Q: The target is a prokaryotic-type class I peptide chain release factor domain-containing protein from Candidatus Chisholmbacteria.

Its sequence is: MDYDDELEEQEKRRRRKRARKHRPHVVTESSKHSRRNRIVALKRERVAEAKDSLKRHLGRFADIKTDQGKRQAQAYIQWVSSSLKKREPSVNLDDIHFQYSLSSKPGGQHVQKNRTSCKATHLPTMIGVRNEEERSSVQNKSNALKQLYERLVDHLRLWMIVSGGTQDRNTEEIVMEMLHESQ

The starting design, a 91-residue minibinder, is: MKYDKEEKEQEQKIKEAQFKAYFTGDEKYDSEVIDLFLEYYKKFINSGYYNNPDFYQSMKDLLLDIAIIANEDAVDKLFDKMEEEKEKKKQ

Folding the sequences together gives this model.
Amino acid sequence: MDYDDELEEQEKRRRRKRARKHRPHVVTESSKHSRRNRIVALKRERVAEAKDSLKRHLGRFADIKTDQGKRQAQAYIQWVSSSLKKREPSVNLDDIHFQYSLSSKPGGQHVQKNRTSCKATHLPTMIGVRNEEERSSVQNKSNALKQLYERLVDHLRLWMIVSGGTQDRNTEEIVMEMLHESQ
Amino acid sequence: MKYDKEEKEQEQKIKEAQFKAYFTGDEKYDSEVIDLFLEYYKKFINSGYYNNPDFYQSMKDLLLDIAIIANEDAVDKLFDKMEEEKEKKKQ
Repeated sequence: MDYDDELEEQEKRRRRKRARKHRPHVVTESSKHSRRNRIVALKRERVAEAKDSLKRHLGRFADIKTDQGKRQAQAYIQWVSSSLKKREPSVNLDDIHFQYSLSSKPGGQHVQKNRTSCKATHLPTMIGVRNEEERSSVQNKSNALKQLYERLVDHLRLWMIVSGGTQDRNTEEIVMEMLHESQ
Repeated sequence: MKYDKEEKEQEQKIKEAQFKAYFTGDEKYDSEVIDLFLEYYKKFINSGYYNNPDFYQSMKDLLLDIAIIANEDAVDKLFDKMEEEKEKKKQ
């Protein structure tokens, strides 16, 4: 049976468990053990996916043996630690690099002649977005910042998943381990 | 993403609320996450989006991440409320 709805299966198991608590039934230890193990396996799989995503991201960083790589790793560690403590992405505009270019979208001579496309890169994380939805570079900058913030939230969510719902007191150790494994 | 702007905005609200709830363990913040997710879930079960793989996948991913991060009592409460919404639809 492949309903491809494992979360609904988890819901069904929890509800059957509660129904049995109010109306005691004979429940085999093997059946309860199998369901609990499957739920644990699903959680472990998601944590592993989050870890792999972080490793792939860190694999794009400069070589940790260089001064540049050390500075980049330090900035990233500080950003993750600060953001987790604040419970939101720590965004400092001084850390964002803006680049303007000609838009790739059709839009007549104004779009072809004016540098309205905006790329915003958050330097501590190397996470960036490009926005060229509007005819104004000012509007595109605002849109890029909003999109960048959303990507930074998504990135920190990976850290929340890896931590299993508890604060991670060893961020530097984990980052350095992942850098070693990815480089 | 092939789902409406409104659903995407709700997804982002859930993610941001869950990030804040992560650090406190305060049931108040877990309750906020649950309420926001239930609004998202209601749209899923009441719409023709059962065959929308992006919406379906987003709902599954959010629920699993909540189950990892939120405390067990909050997760149990969420599943009870989801079953209540399914029963309302049957009636």

What is the site like?

A: It is mostly helical, with charged residues such as R46 and R157 alongside nonpolar ones such as L84, M160 and I161. Every structure and every change in binding described here is computed, with none measured. Each step is compared with the incumbent, the best design so far.

Q: The first substitution in the binder is Y29->F, in helix 2, where the tyrosine has no lasting contact with the target. What happens?

A: It is predicted to be harmful, and the binder can no longer be placed reliably. Only a hydroxyl is removed, and the contacts do not explain why that matters.

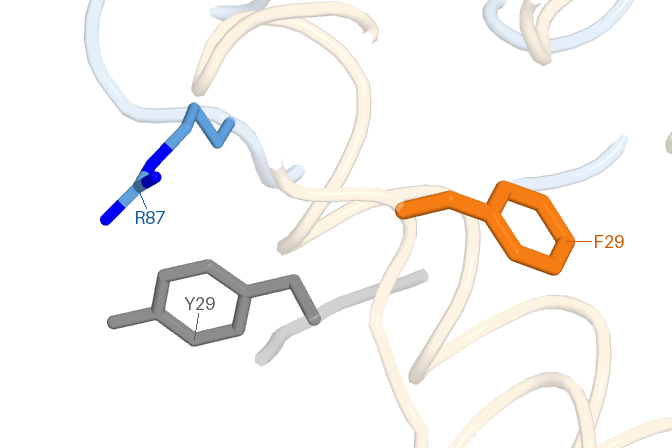
Y29->F near target R87, with the old side chain gray, the new one orange and the target blue. In every panel, a dashed line is a polar contact in that particular model; the text follows the consensus of the predictions, so the two can differ.

Q: L64, in helix 3, rests against target R46. What about L64->F?

A: This is also predicted to be harmful, leaving the binding arrangement uncertain. A rigid ring may fit poorly where leucine lies along the arginine.

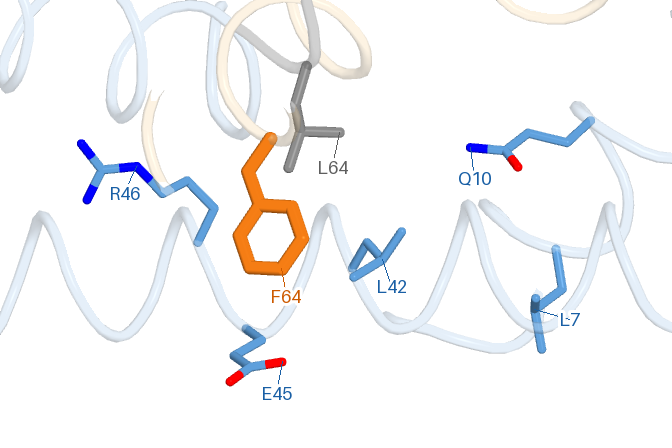
L64->F with target L7, Q10, L42, E45 and R46.

Q: K20, in helix 1, grazes target R87. How does K20->Y fare?

A: The prediction is a harmful change, with no dependable complex. So faint a contact offers little explanation.

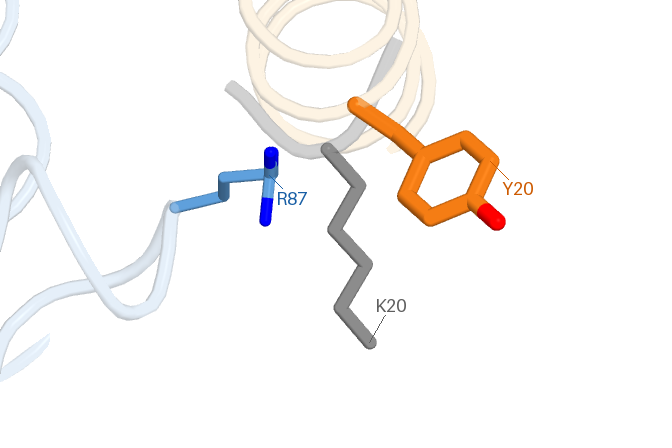
K20->Y beside target R87.

Q: And L63->K, where the helix 3 leucine touches target L7?

A: That is predicted to be harmful, and no clear placement emerges. Putting a charge into a contact between nonpolar side chains is probably costly.

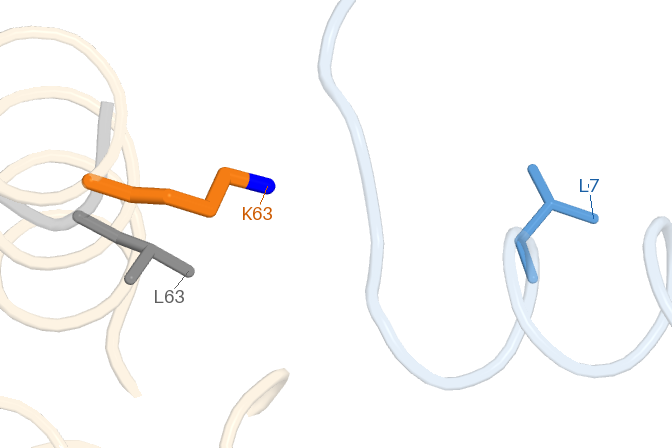
L63->K beside target L7.

Q: Q18->L and F79->A come together. Q18, in helix 1, hydrogen-bonds to target R157, while F79, in helix 4, leans on target Q10. What follows?

A: The pair is predicted to be harmful, and the complex becomes ill defined. Leucine cannot make that hydrogen bond and alanine lacks the ring's surface, so either loss could be responsible.

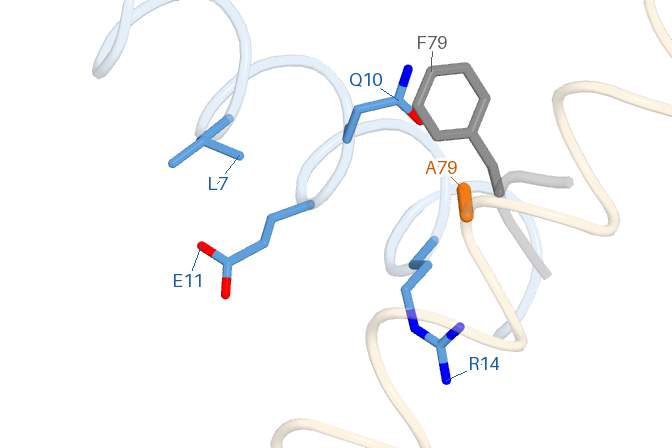
F79->A with target L7, Q10, E11 and R14.

Q: F19, in helix 1, nestles among target L84, R87, E88, L156 and M160. What does F19->P do?

A: It comes out as harmful in the prediction, with no trustworthy placement. Proline removes the ring and may also distort the helix, since it lacks a backbone hydrogen-bond donor. The starting design is still the incumbent.

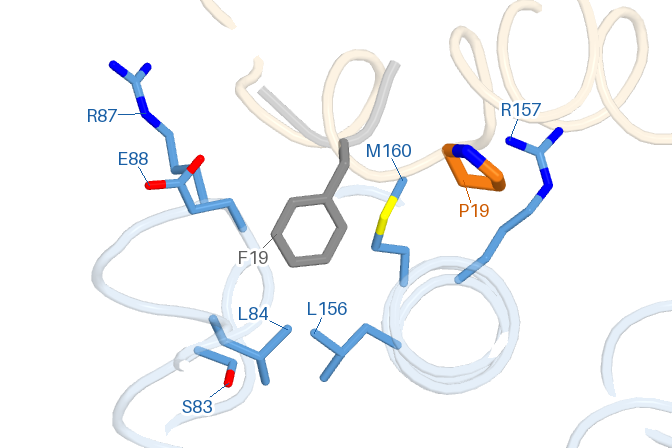
F19->P among target residues including L84, R87, E88, L156 and M160.

Q: E87, in helix 4, has no regular partner on the target. What about E87->A?

A: It is predicted to be very helpful, and this variant becomes the incumbent. A87 has no partner either, but binder I68 now reaches target V47, and binder E72 forms a salt bridge with target R36. The effect looks indirect: alanine may steady the helix or alter how it sits.

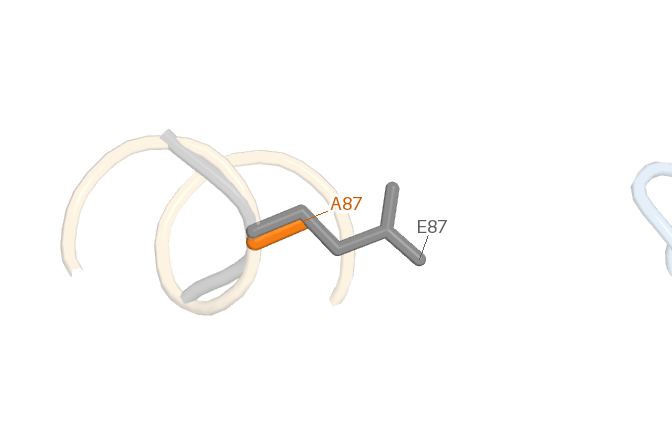
E87->A, with no target residue near enough to show.

Q: With A87 carried forward, what comes of I66->Y? The isoleucine, in helix 3, only brushes target R157.

A: It is predicted to be harmless but no improvement, so the incumbent stays. Y66 makes no lasting contact, and the binder shifts. Among the changes, its D61 gains a salt bridge with target R46 while helix 1 loses contact with target E150, V153 and E88. Gains and losses may cancel.

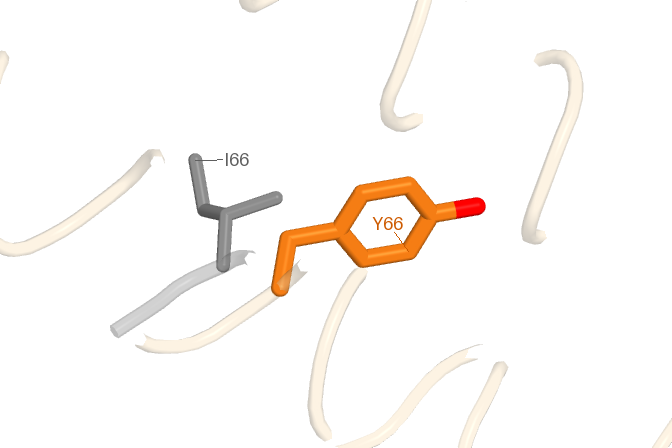
I66->Y, with no target residue within drawing range.

Q: Next are D65->N and D80->Y. D65, in helix 3, forms salt bridges with target R46 and R157 and touches I161. D80, in helix 4, pairs with target R35. How do they fare?

A: Together they are predicted to be very harmful, leaving no reliable complex. Both remove a negative charge facing arginine, a likely cause, though their shares cannot be separated.

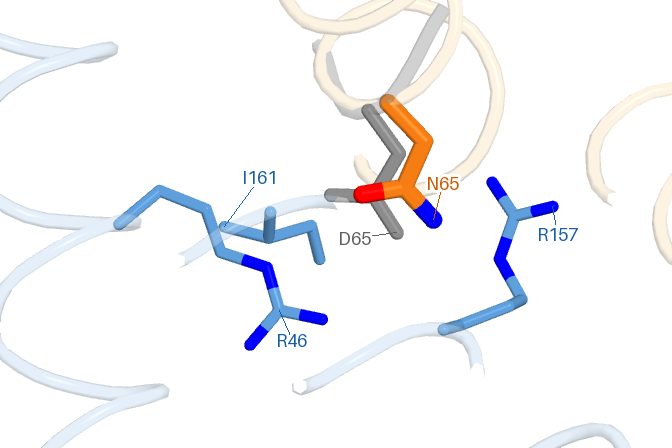
D65->N with target R46, R157 and I161.

Q: What about T24->Y with A67->N? T24, in the loop after helix 1, lies against target R87, and A67, in helix 3, skims target I39 and K43.

A: A very harmful effect is predicted, and the binder's position is unresolved. Both replacements are larger, so either might crowd the interface.

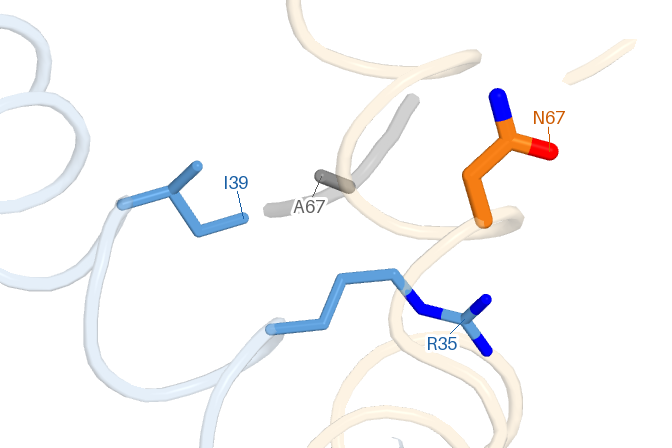
A67->N near target R35 and I39.

Q: And L63->F in helix 3 with K90->N in helix 4? In the incumbent, neither old residue holds a target contact.

A: This pair is predicted to be helpful, and both enter the incumbent. F63 meets target I39, while N90 has no steady partner. The binder shifts, its D61 forming a salt bridge with target R46 and its L64 leaving target K43. A nonpolar contact at position 63 would also fit the earlier lysine result, but neither substitution is tested alone.

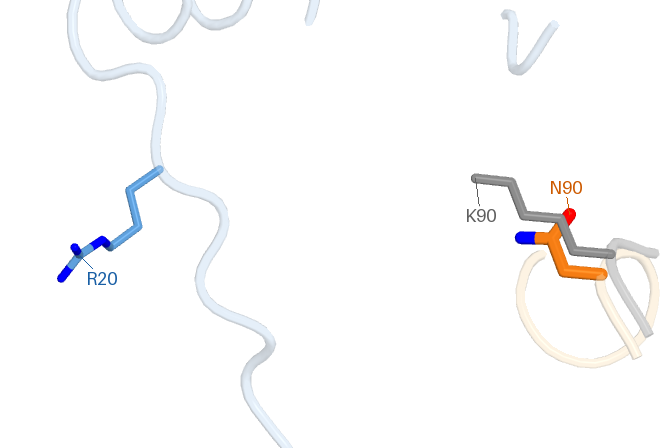
K90->N near target R20.

Q: Y56, in helix 3, lightly touches target Y3, and E83, in helix 4, forms a salt bridge with target R35. What do Y56->F and E83->K do?

A: They are predicted to be very harmful. F56 settles against target Y3, and K83 makes a hydrogen bond involving backbone with target E8. The binder moves, losing its contacts from F19 to target P89, F63 to target I39 and D76 to target K32. Reversing the charge beside R35 is a plausible cause, although the missing hydroxyl may contribute.

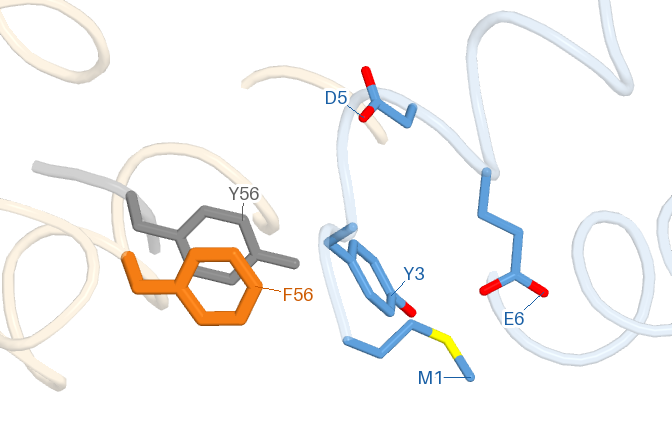
Y56->F with target M1, Y3, D5 and E6.

Q: The binder's loop residue Y22 contacts target L84 and M160 and hydrogen-bonds to S163. What about Y22->F?

A: The predicted effect is harmless, essentially neutral, and Y22 stays. F22 keeps the nonpolar contacts and adds target G165, while binder K20 pairs with target E88 and binder F23 touches target T166. The hydrogen bond seems dispensable, or these gains offset it.

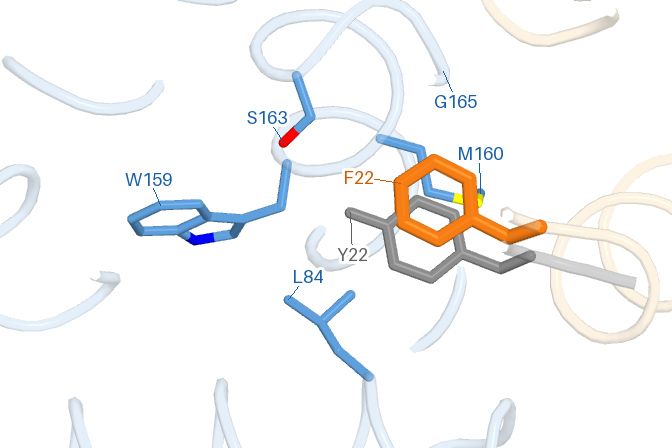
Y22->F with target L84, W159, M160, S163 and G165.

Q: Its loop neighbor F23 has no persistent target contact in the incumbent. How does F23->E turn out?

A: It is predicted to be helpful and is carried forward. E23 only grazes target R87, while binder F44 gains contact with target D4, and binder I69 with target I161. Trading an unengaged ring for an acid near arginine may suit this spot, though the direct contact is too slight to be sure.

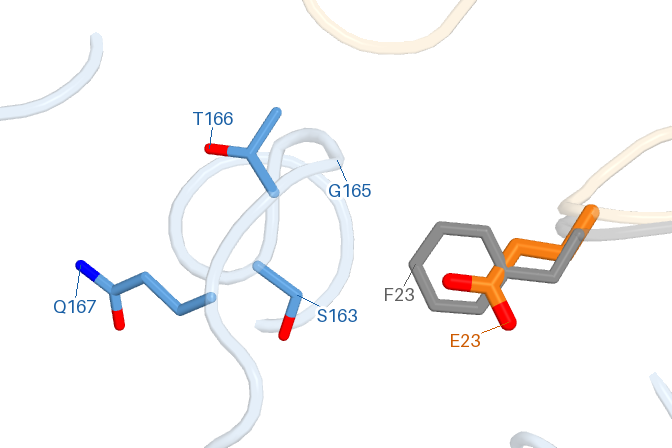
F23->E with target S163, G165, T166 and Q167.

Q: F79, in helix 4, now lies against target R35 and I39. What does F79->A do alone?

A: By itself it is predicted to be harmful. A79 keeps R35 but loses I39. Binder A67 and D80 gain contacts with target K43 and K32, respectively, but packing is lost between F44 and target D4, I69 and target I161, and E72 and target R36. The ring probably fills space that a methyl group cannot.

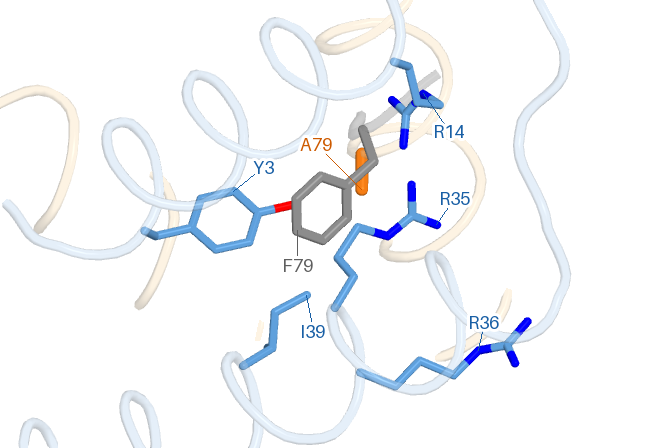
F79->A with target Y3, R14, R35, R36 and I39.

Q: M59, in helix 3, and V75, in helix 4, both lack stable target contacts. What about M59->S with V75->T?

A: The combination is predicted to be very harmful. S59 hydrogen-bonds to target Y3, and T75 remains unengaged. Other contacts appear, including a salt bridge from binder D76 to target R35, while binder F44 loses target D4. These changes hardly explain the outcome; perhaps the more polar side chains weaken the binder's own packing.

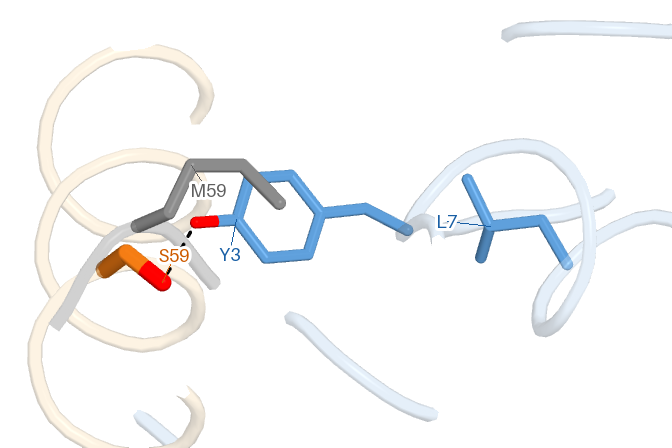
M59->S with target Y3 and L7.

Q: Which design comes out best overall?

A: The one carrying F23->E, L63->F, E87->A and K90->N. Together these are predicted to be very helpful relative to the start, and the modelled interface is confident.

Its sequence is: MKYDKEEKEQEQKIKEAQFKAYETGDEKYDSEVIDLFLEYYKKFINSGYYNNPDFYQSMKDLFLDIAIIANEDAVDKLFDKMEEEKAKKNQ

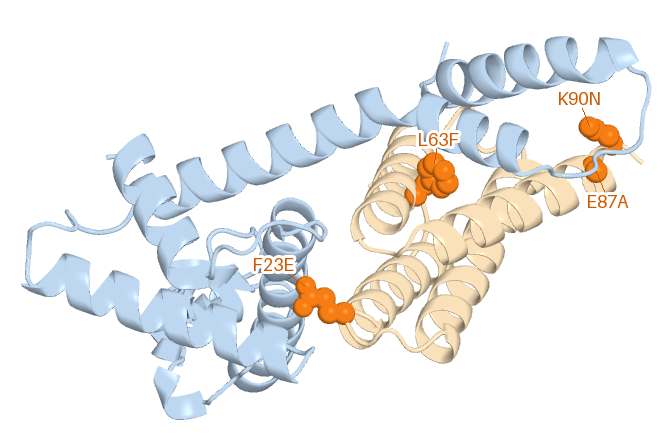
The final complex, with the target pale blue, the binder pale orange and side chains that differ from the start as orange spheres.

Q: What does this target want from a binder?

A: The predictions favor acids facing its arginines: binder D61 and D65 at target R46, D65 also at R157, E72 and D76 at R36, and D80 and E83 at R35. The substitutions that test these charges come only in pairs, so individual contributions are uncertain.

They also favor substantial nonpolar side chains. Binder F19 and a ring at position 22 cover target L84 and M160, binder F63 and F79 meet target I39, and binder L64, I68 and I69 lie along target L42, V47 and I161. Away from close contact, alanine is preferred at binder position 87 and glutamate at 23.

In the binder, they argue against proline at 19, tyrosine at 20, lysine at 63, phenylalanine at 29 or 64, and alanine at 79. More tentatively, they disfavor removing the arginine-facing acids, enlarging positions 24 and 67 together, or making both 59 and 75 polar.